# Fitting a helical minibinder to an Actinotalea sulfate transporter

The target is a sulfate transporter from Actinotalea, possibly just one domain of the full protein. Its binding site is a largely hydrophobic patch of helices, bordered by loops and a few polar side chains.

Target sequence: MELQPATGVDPPAVDLDPTPGGAAVGPPPLPPAQPVPVESVPSVDEFAGSVTVTRQDDHVVVLLVGEIDVEMKDELFDALQEAARHGVAVRVDCGAVTFIDSTGISGLAWLANLAAEVPCLVAVPPVMYELLQLTGMDHVFRFAT

Starting binder, 80 residues: SIEGRRQNIKDDSVAAFNELVELYAEAKKEKGSSPAALAEYRKVKQGIIDSYDIIENFFLDDAPAILAPYRASYAEVRAD

Predicted complex (target, then binder):
């Protein structure tokens, strides 16, 4: 039964993308809704995301806000490299992300390659989590709410 | 450590890429049958492109070897 119940793979980190099942590989569990903004709209100049790196006592917080796309690639990769250079745990706060594309996911994958420990993605929006799952990158990270 | 998980990440990423490639042929065939089928085709096509780029950025120097078996399939996807 698809491992079933409800969310047998229902740790909040799995979040029902496909729900009710989450991790089934054989049966193609599809999400009933897939609001992934894959259409690259040309927001070339007015809508900018932001990234902020803040060192805490025993970890670094990378705060992502807004649209994380090619327009902020240099800033994003510089910030992620800075975060990794601290040599401590990295938490990426995703709760204010409104759009993310392959540039953003590629940066996070690159961070996972550089970081001393497995990075933790915090408050990942459902559309971002779906993109992580579709690309097989959801297993690269730890997740927190 | 990330090094101990690297093989699992590789297997998962390649499996995700392959699943999308398997969906592509049917999605392309069905794209003209409804607006929903067209949306599915676009999603699968973009997913393949995204998955390929993410593998390149995570695996860096190892990515060419990982992706070599899939270059022909990827080129067909990019060619429209």
């Amino acid at each position: 039964m698809e491992l079933q119940p409800a969310t047998g793979v229902d740790p909040p980190a799995v979040d029902l993308d496909p729900t009710p099942g989450g991790a089934a590989v054989g049966p193609p569990p599809l999400p009933p809704a897939q609001p992934v903004p894959v259409e690259s709209v040309p927001s070339v100049d007015e809508f900018a995301g932001s990234v902020t790196v803040t060192r805490q006592d025993d970890h670094v917080v990378v705060l992502l806000v807004g649209e994380i796309d090619v327009e902020m690639k240099d800033e994003l990769f510089d910030a992620l490299q800075e975060a990794a250079r601290h040599g401590v745990a990295v938490r990426v706060d995703c709760g204010a992300v409104t759009f993310i594309d392959s540039t953003g996911i590629s940066g996070l994958a690159w961070l996972a390659n550089l970081a001393a420990e497995v990075p933790c993605l915090v408050a990942v929006p459902p559309v971002m989590y779906e993109l992580l799952q579709l690309t097989g990158m959801d297993h690269v990270f730890r997740f927190a709410t | 450590s990330i090094e101990g998980r690297r093989q699992n990440i590789k297997d998962d990423s390649v499996a995700a890429f392959n699943e999308l490639v398997e969906l592509y042929a049917e999605a392309k065939k069905e794209k003209g049958s409804s607006p929903a089928a067209l949306a599915e085709y676009r999603k699968v096509k973009q997913g393949i492109i995204d998955s390929y780029d993410i593998i390149e950025n995570f695996f860096l120097d190892d990515a060419p070897a990982i992706l070599a078996p899939y270059r022909a399939s990827y080129a067909e996807v990019r060619a429209d």

The binder meets the site with two helices. Helix 1 puts Arg5, Ile9 and Ala16 against the target's Val118, Val140 and Thr135, while helix 2 contributes Asp50, Ile54, Asn57 and Phe58. Each mutant changes the binder and is compared with the running best, initially this starting design. All structures, and all verdicts on whether an edit strengthens, weakens or maintains binding, are computed rather than measured.

## Helix 1 and the edges of the site

What does Arg6→Lys + Leu20→Ile + Gln46→Met do?

Result: The mutant ranks worse, with no reliable pose. Arg6 and Leu20 originally just graze the target's Asn113 and Leu134, and Gln46 has no lasting contact. Such light contacts do not explain the drop.

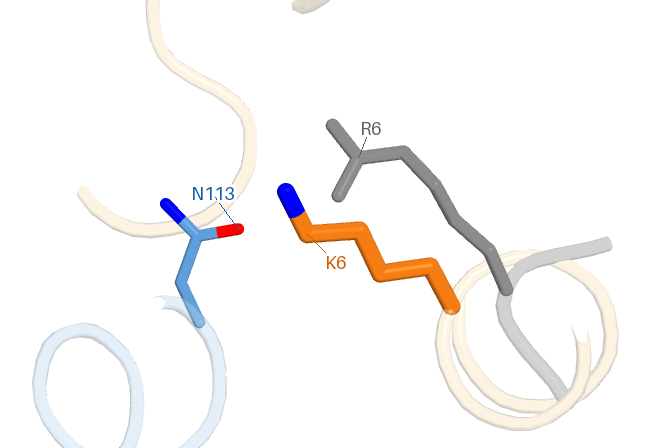
Arg6→Lys, overlaid on the earlier pose near the target's Asn113, with the old side chain gray, the new one orange and target residues blue. Here and below, any dashes link polar atoms that lie close in one sampled model; some don't hold up in repeat predictions, and the text doesn't count them.

How does Asp12→Thr + Lys43→Asp fare?

Result: Predicted affinity is lower, and the binder cannot be placed with confidence. Asp12 starts out brushing the target's Gly136 and His139, and Lys43 its Glu130 and Leu134. A negative charge near Glu130 could be repelled, though neither edit is tested alone.

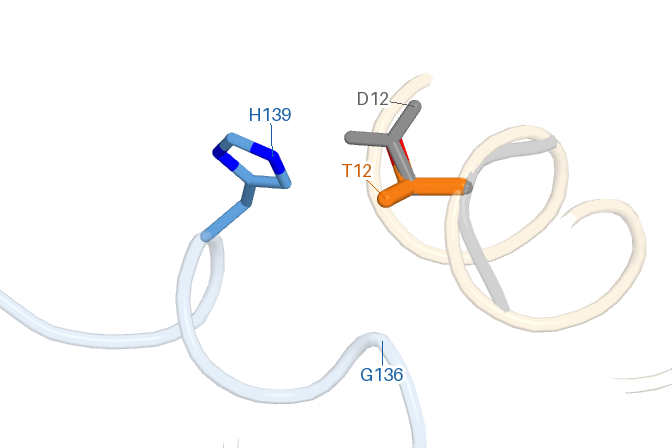
Asp12→Thr, overlaid on the earlier pose near the target's Gly136 and His139.

What happens with Arg5→Ala?

Result: It ranks worse, and the pose becomes uncertain. Arg5 rests on the target's Val118 and hydrogen-bonds to the backbone of its His139. Alanine has neither the reach nor the donor groups for this, which suggests that arginine anchors this end of helix 1.

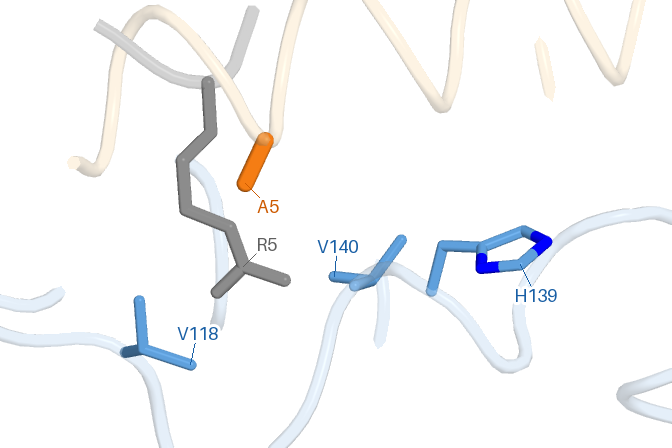
Arg5→Ala beside the target's Val118, His139 and Val140.

And with Arg5→Trp + Ala16→Val + Phe58→Leu?

Result: This mutant also ranks worse and lacks a dependable pose. It replaces the Arg5 contacts, adds bulk where Ala16 meets the target's Thr135, and removes the ring that lies on its Ala109, Ala112 and Val140. Any of these could be responsible.

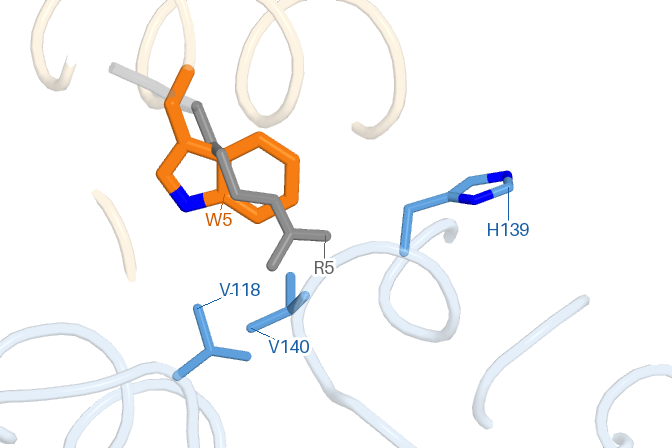
Arg5→Trp, overlaid on the earlier pose near the target's Val118, His139 and Val140.

## The outer surface and the rim

What comes of Glu26→Ala + Glu40→Lys + Tyr70→Met?

Result: Predicted affinity is higher, and this becomes the running best. None of these positions, spread over all three helices, holds a steady target contact before or after. Elsewhere, Ile54 gains packing on the target's Ser102, and the Phe58 backbone hydrogen-bonds to its Asn113. The effect seems indirect, perhaps through the binder's fold or its reduced negative charge.

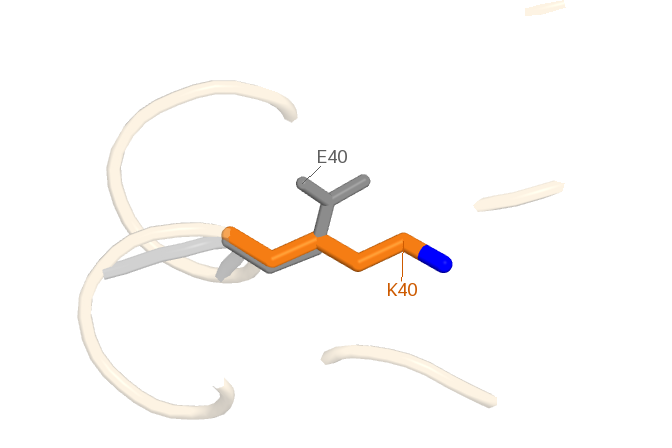
Glu40→Lys, with the old binder overlaid on the new pose and no target residue near enough to draw.

Where does Arg6→Asn + Ser13→Gly + Glu56→Ala land?

Result: It ranks about the same, so the running best stays. Asn6 hydrogen-bonds to the target's Asn113, which arginine only skimmed. Position 13 remains marginal and position 56 out of contact. As the pose shifts, Arg5 gains bonds to the target backbone, but Phe58 loses its Asn113 bond and its packing on the target's Met137. The changes may cancel.

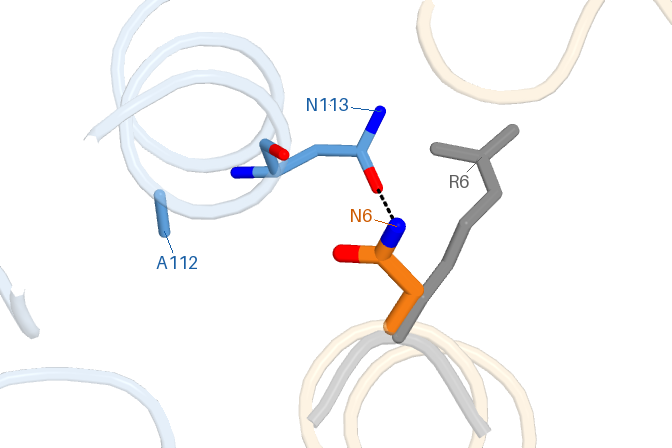
Arg6→Asn near the target's Ala112 and Asn113, with the old binder overlaid on the new pose.

What about Lys43→Phe + Glu56→Tyr + Leu60→Gly?

Result: Predicted affinity is far lower, and no convincing pose emerges. Two charged helix 2 residues without steady target contacts become aromatic, while the loop residue Leu60 loses the side chain that lay against the target's Asn113. Exposed rings or a floppier loop might be at fault.

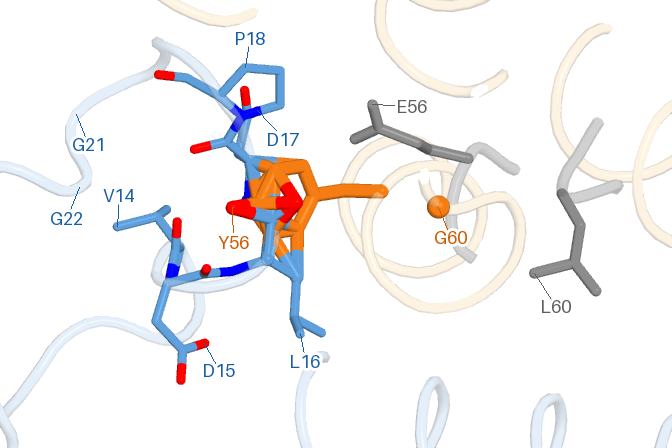
Glu56→Tyr + Leu60→Gly, shown with the target's Val14 to Pro18, Gly21 and Gly22.

How does Lys43→Arg + Glu56→Asn compare?

Result: The mutant ranks worse. Arg43 reaches the target's Leu134, and Asn56 stays out of contact. In the shifted pose, Arg5 and Ile9 gain contacts, but Ile54, Asn57 and Phe58 lose interactions with the target's Met137, Ser106 and Asn113, respectively. The cost to helix 2 may outweigh the additions.

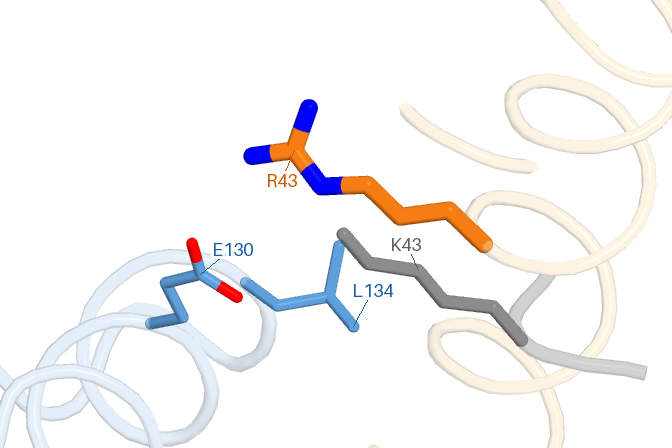
Lys43→Arg beside the target's Glu130 and Leu134.

What does Asp12→Asn change?

Result: It ranks better and takes over as the running best. Asp12 hydrogen-bonds to the target's His139 in the previous pose, whereas Asn12 packs against both Gly136 and His139. The binder shifts, giving up some helix 2 contacts, while Asn8 bonds to the target backbone at His139 and Arg5 at Ala112 and Ala115. A neutral amide is probably easier to tuck against this surface than a carboxylate, which pays more to shed water.

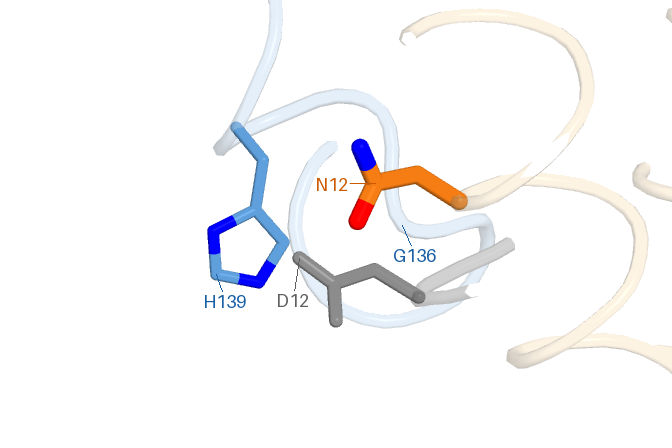
Asp12→Asn beside the target's Gly136 and His139.

## Helix 2 and the surface around the target's Ser102

What follows from Ile2→Pro + Asp50→Tyr?

Result: Predicted affinity is far higher, and both edits join the running best. Position 2 only grazes the target's Asn113 either way. Tyr50 keeps aspartate's contacts with the target's Ser102 and Leu131 and extends to its Asp101. With the pose adjusted, Gln46 packs on Leu131, Ile54 returns to Ser102, and Asn57 hydrogen-bonds to the target's Ser106. Tyrosine plausibly helps by covering more surface and removing a negative charge near Asp101, but proline may contribute too.

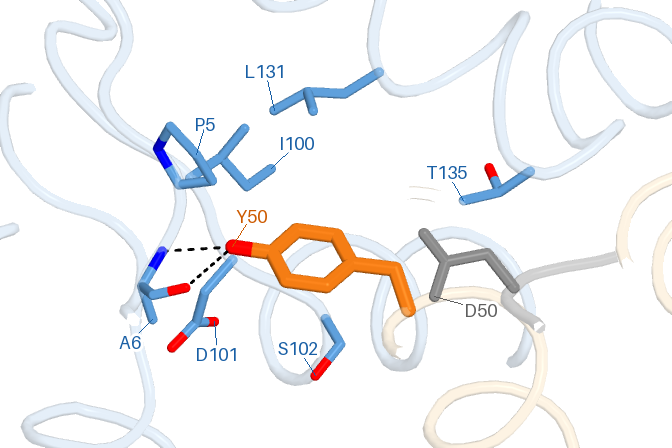
Asp50→Tyr among target residues including Asp101, Ser102 and Leu131.

What is the effect of Arg5→Tyr + Leu20→Met + Tyr50→Phe?

Result: This combination ranks far worse. Tyr5 still rests on the target's Val118 and bonds to its backbone, but arginine's bonds to the backbone of Ala112, Ala115 and Glu117 are gone. Met20 only skims the target's Leu134, where leucine packed. Phe50 keeps the tyrosine contacts and adds the target's Ile105 and Thr135. Given the earlier alanine mutant, losing Arg5 is the likeliest cause, though it is not isolated here.

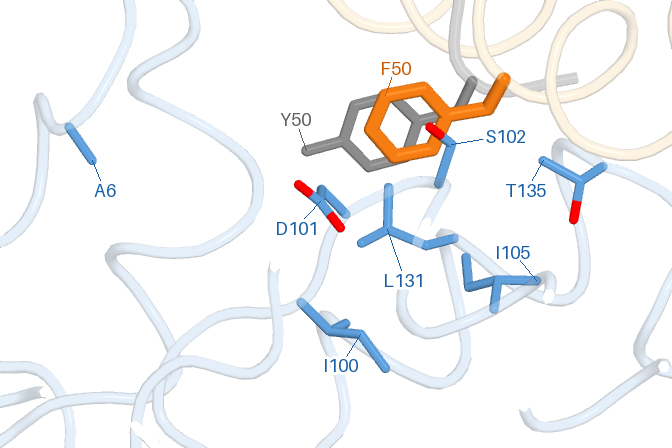
Tyr50→Phe among target residues including Asp101, Ser102, Ile105, Leu131 and Thr135.

How does Asn57→Asp do?

Result: Predicted affinity is essentially unchanged, and Asn57 stays. Aspartate preserves the hydrogen bond to the target's Ser106, packs against it, and adds a salt bridge to the target's Lys73. The cost of drawing those charges out of water may offset their attraction.

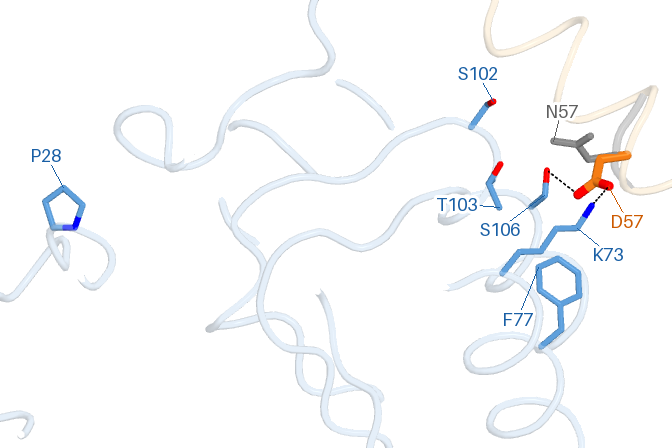
Asn57→Asp among target residues including Lys73 and Ser106.

What about Ala36→Glu + Tyr50→Asp?

Result: The mutant ranks worse. Position 36 has no steady target contact in either form. Asp50 still meets the target's Ser102 and Leu131 but no longer its Asp101, and both the Gln46 packing and the Asn57 hydrogen bond disappear. This reversal supports a role for Tyr50, although the new glutamate could also matter.

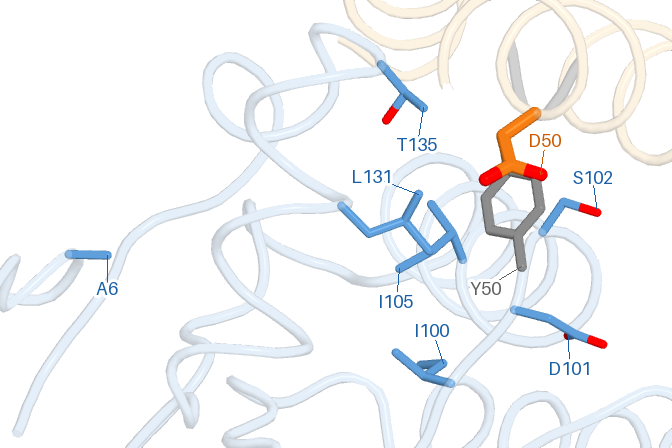
Tyr50→Asp among target residues including Asp101, Ser102 and Leu131.

## Around the target's Thr135, and the binder's loop

How does Ala16→Gly + Asp53→Pro + Ile54→Gln turn out?

Result: It ranks far worse, with no trustworthy pose. Ile54 normally lies against the target's Ser102, Ile105, Thr135 and Met137, a mostly nonpolar patch that should suit glutamine poorly. Proline replaces a marginal contact but can kink helix 2, and glycine removes the methyl group facing Thr135. Each is a plausible cause.

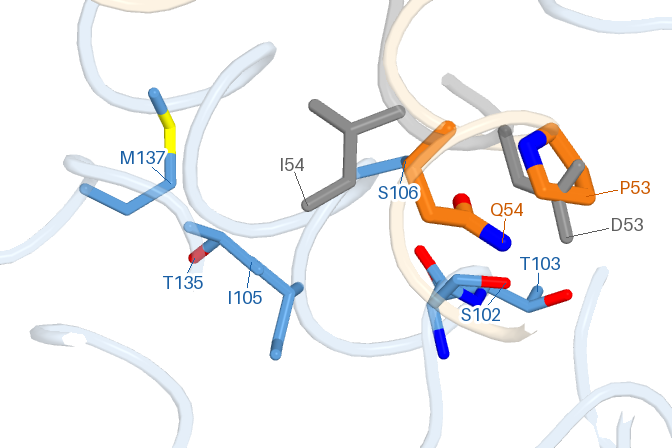
Ile54→Gln + Asp53→Pro, overlaid on the earlier pose near target residues including Ser102, Ile105, Thr135 and Met137.

What does Leu60→Gly do alone?

Result: The ranking holds about level, and Leu60 is kept. Glycine gives up the packing on the target's Pro27 and Pro28, and Ile54 slips off its Ser102. The loop contact appears dispensable. That points toward the aromatic edits in the earlier mutant containing Gly60, although the background has since changed.

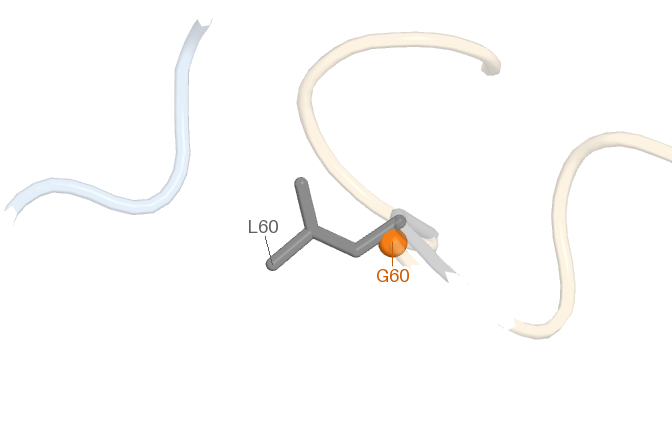
Leu60→Gly, with the old binder overlaid on the new pose and no target residue near enough to draw.

And Ala16→Gly alone?

Result: Predicted affinity is far lower. Alanine sits against the target's Thr135, while glycine only grazes Leu134 and Thr135. Lys43 also loses its packing on Leu134, and Asn57 its bond to the target's Ser106. The methyl group probably both fills a small space and steadies helix 1. This edit could by itself account for the drop seen alongside Pro53 and Gln54.

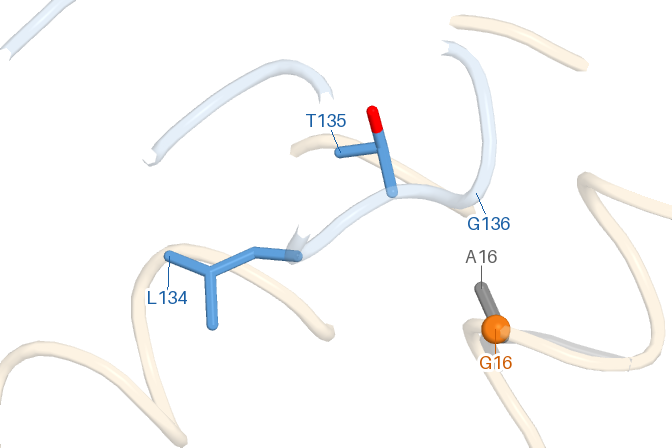
Ala16→Gly beside the target's Leu134, Thr135 and Gly136.

What happens with Ser51→Val?

Result: It ranks much the same and is not carried forward. Valine packs on the target's Thr135, which serine only brushes. However, the pose shifts, Asn12 leaves the target's Gly136, and Asn57 loses its bond to Ser106, perhaps erasing any benefit.

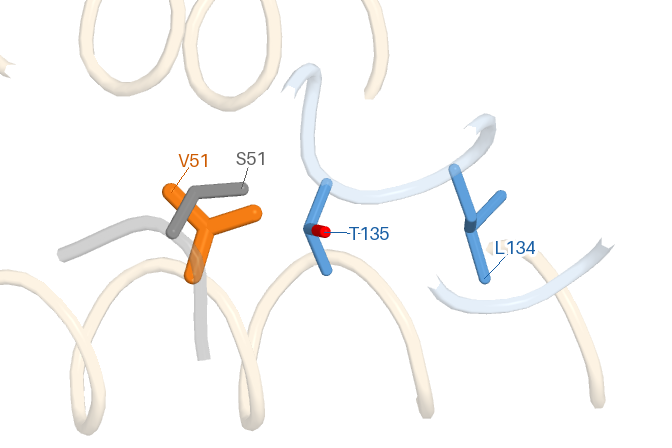
Ser51→Val beside the target's Leu134 and Thr135.

## The whole interface

The best design carries Ile2→Pro + Asp12→Asn + Glu26→Ala + Glu40→Lys + Asp50→Tyr + Tyr70→Met. It ranks far better than the start, and its interface is predicted with confidence.

Final sequence: SPEGRRQNIKDNSVAAFNELVELYAAAKKEKGSSPAALAKYRKVKQGIIYSYDIIENFFLDDAPAILAPMRASYAEVRAD

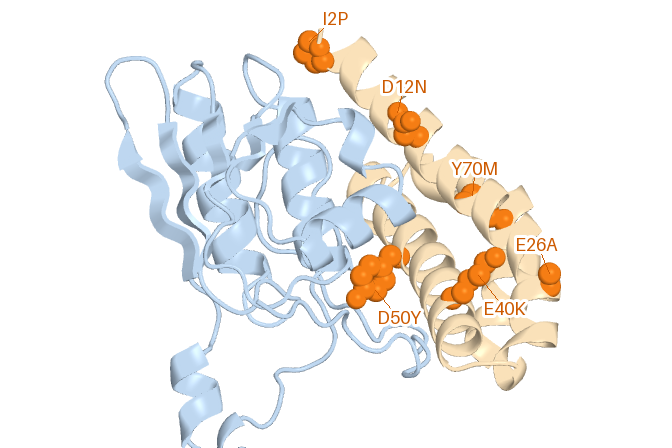
The final complex, with the target pale blue, the binder pale orange and side chains that differ from the start as orange spheres.

On helix 1, the predictions favor arginine at position 5, long enough to lie on the target's Val118 while donating hydrogen bonds to its backbone. They prefer neutral asparagine to aspartate at position 12, by the target's Gly136 and His139, and alanine to glycine at position 16, against its Thr135. These preferences each rest on a single-edit mutant.

On helix 2, they favor tyrosine over aspartate at position 50, across the target's Asp101, Ser102 and Leu131, though that evidence comes from paired edits. Position 57 can face the target's Ser106 with either asparagine or aspartate. The binder's Ile9, Leu20, Ile54 and Phe58 supply hydrophobic packing, and its Lys43 forms a salt bridge with the target's Glu130, but none of these is tested alone.

The clearest things to avoid are removing Arg5 and shrinking Ala16. Mutants with a proline within helix 2, a polar residue at position 54 or a replacement for Lys43 also rank worse, always with other edits present. Extra contacts at positions 51 and 57 bring no predicted gain, so each new contact is best judged together with what happens across the rest of the interface.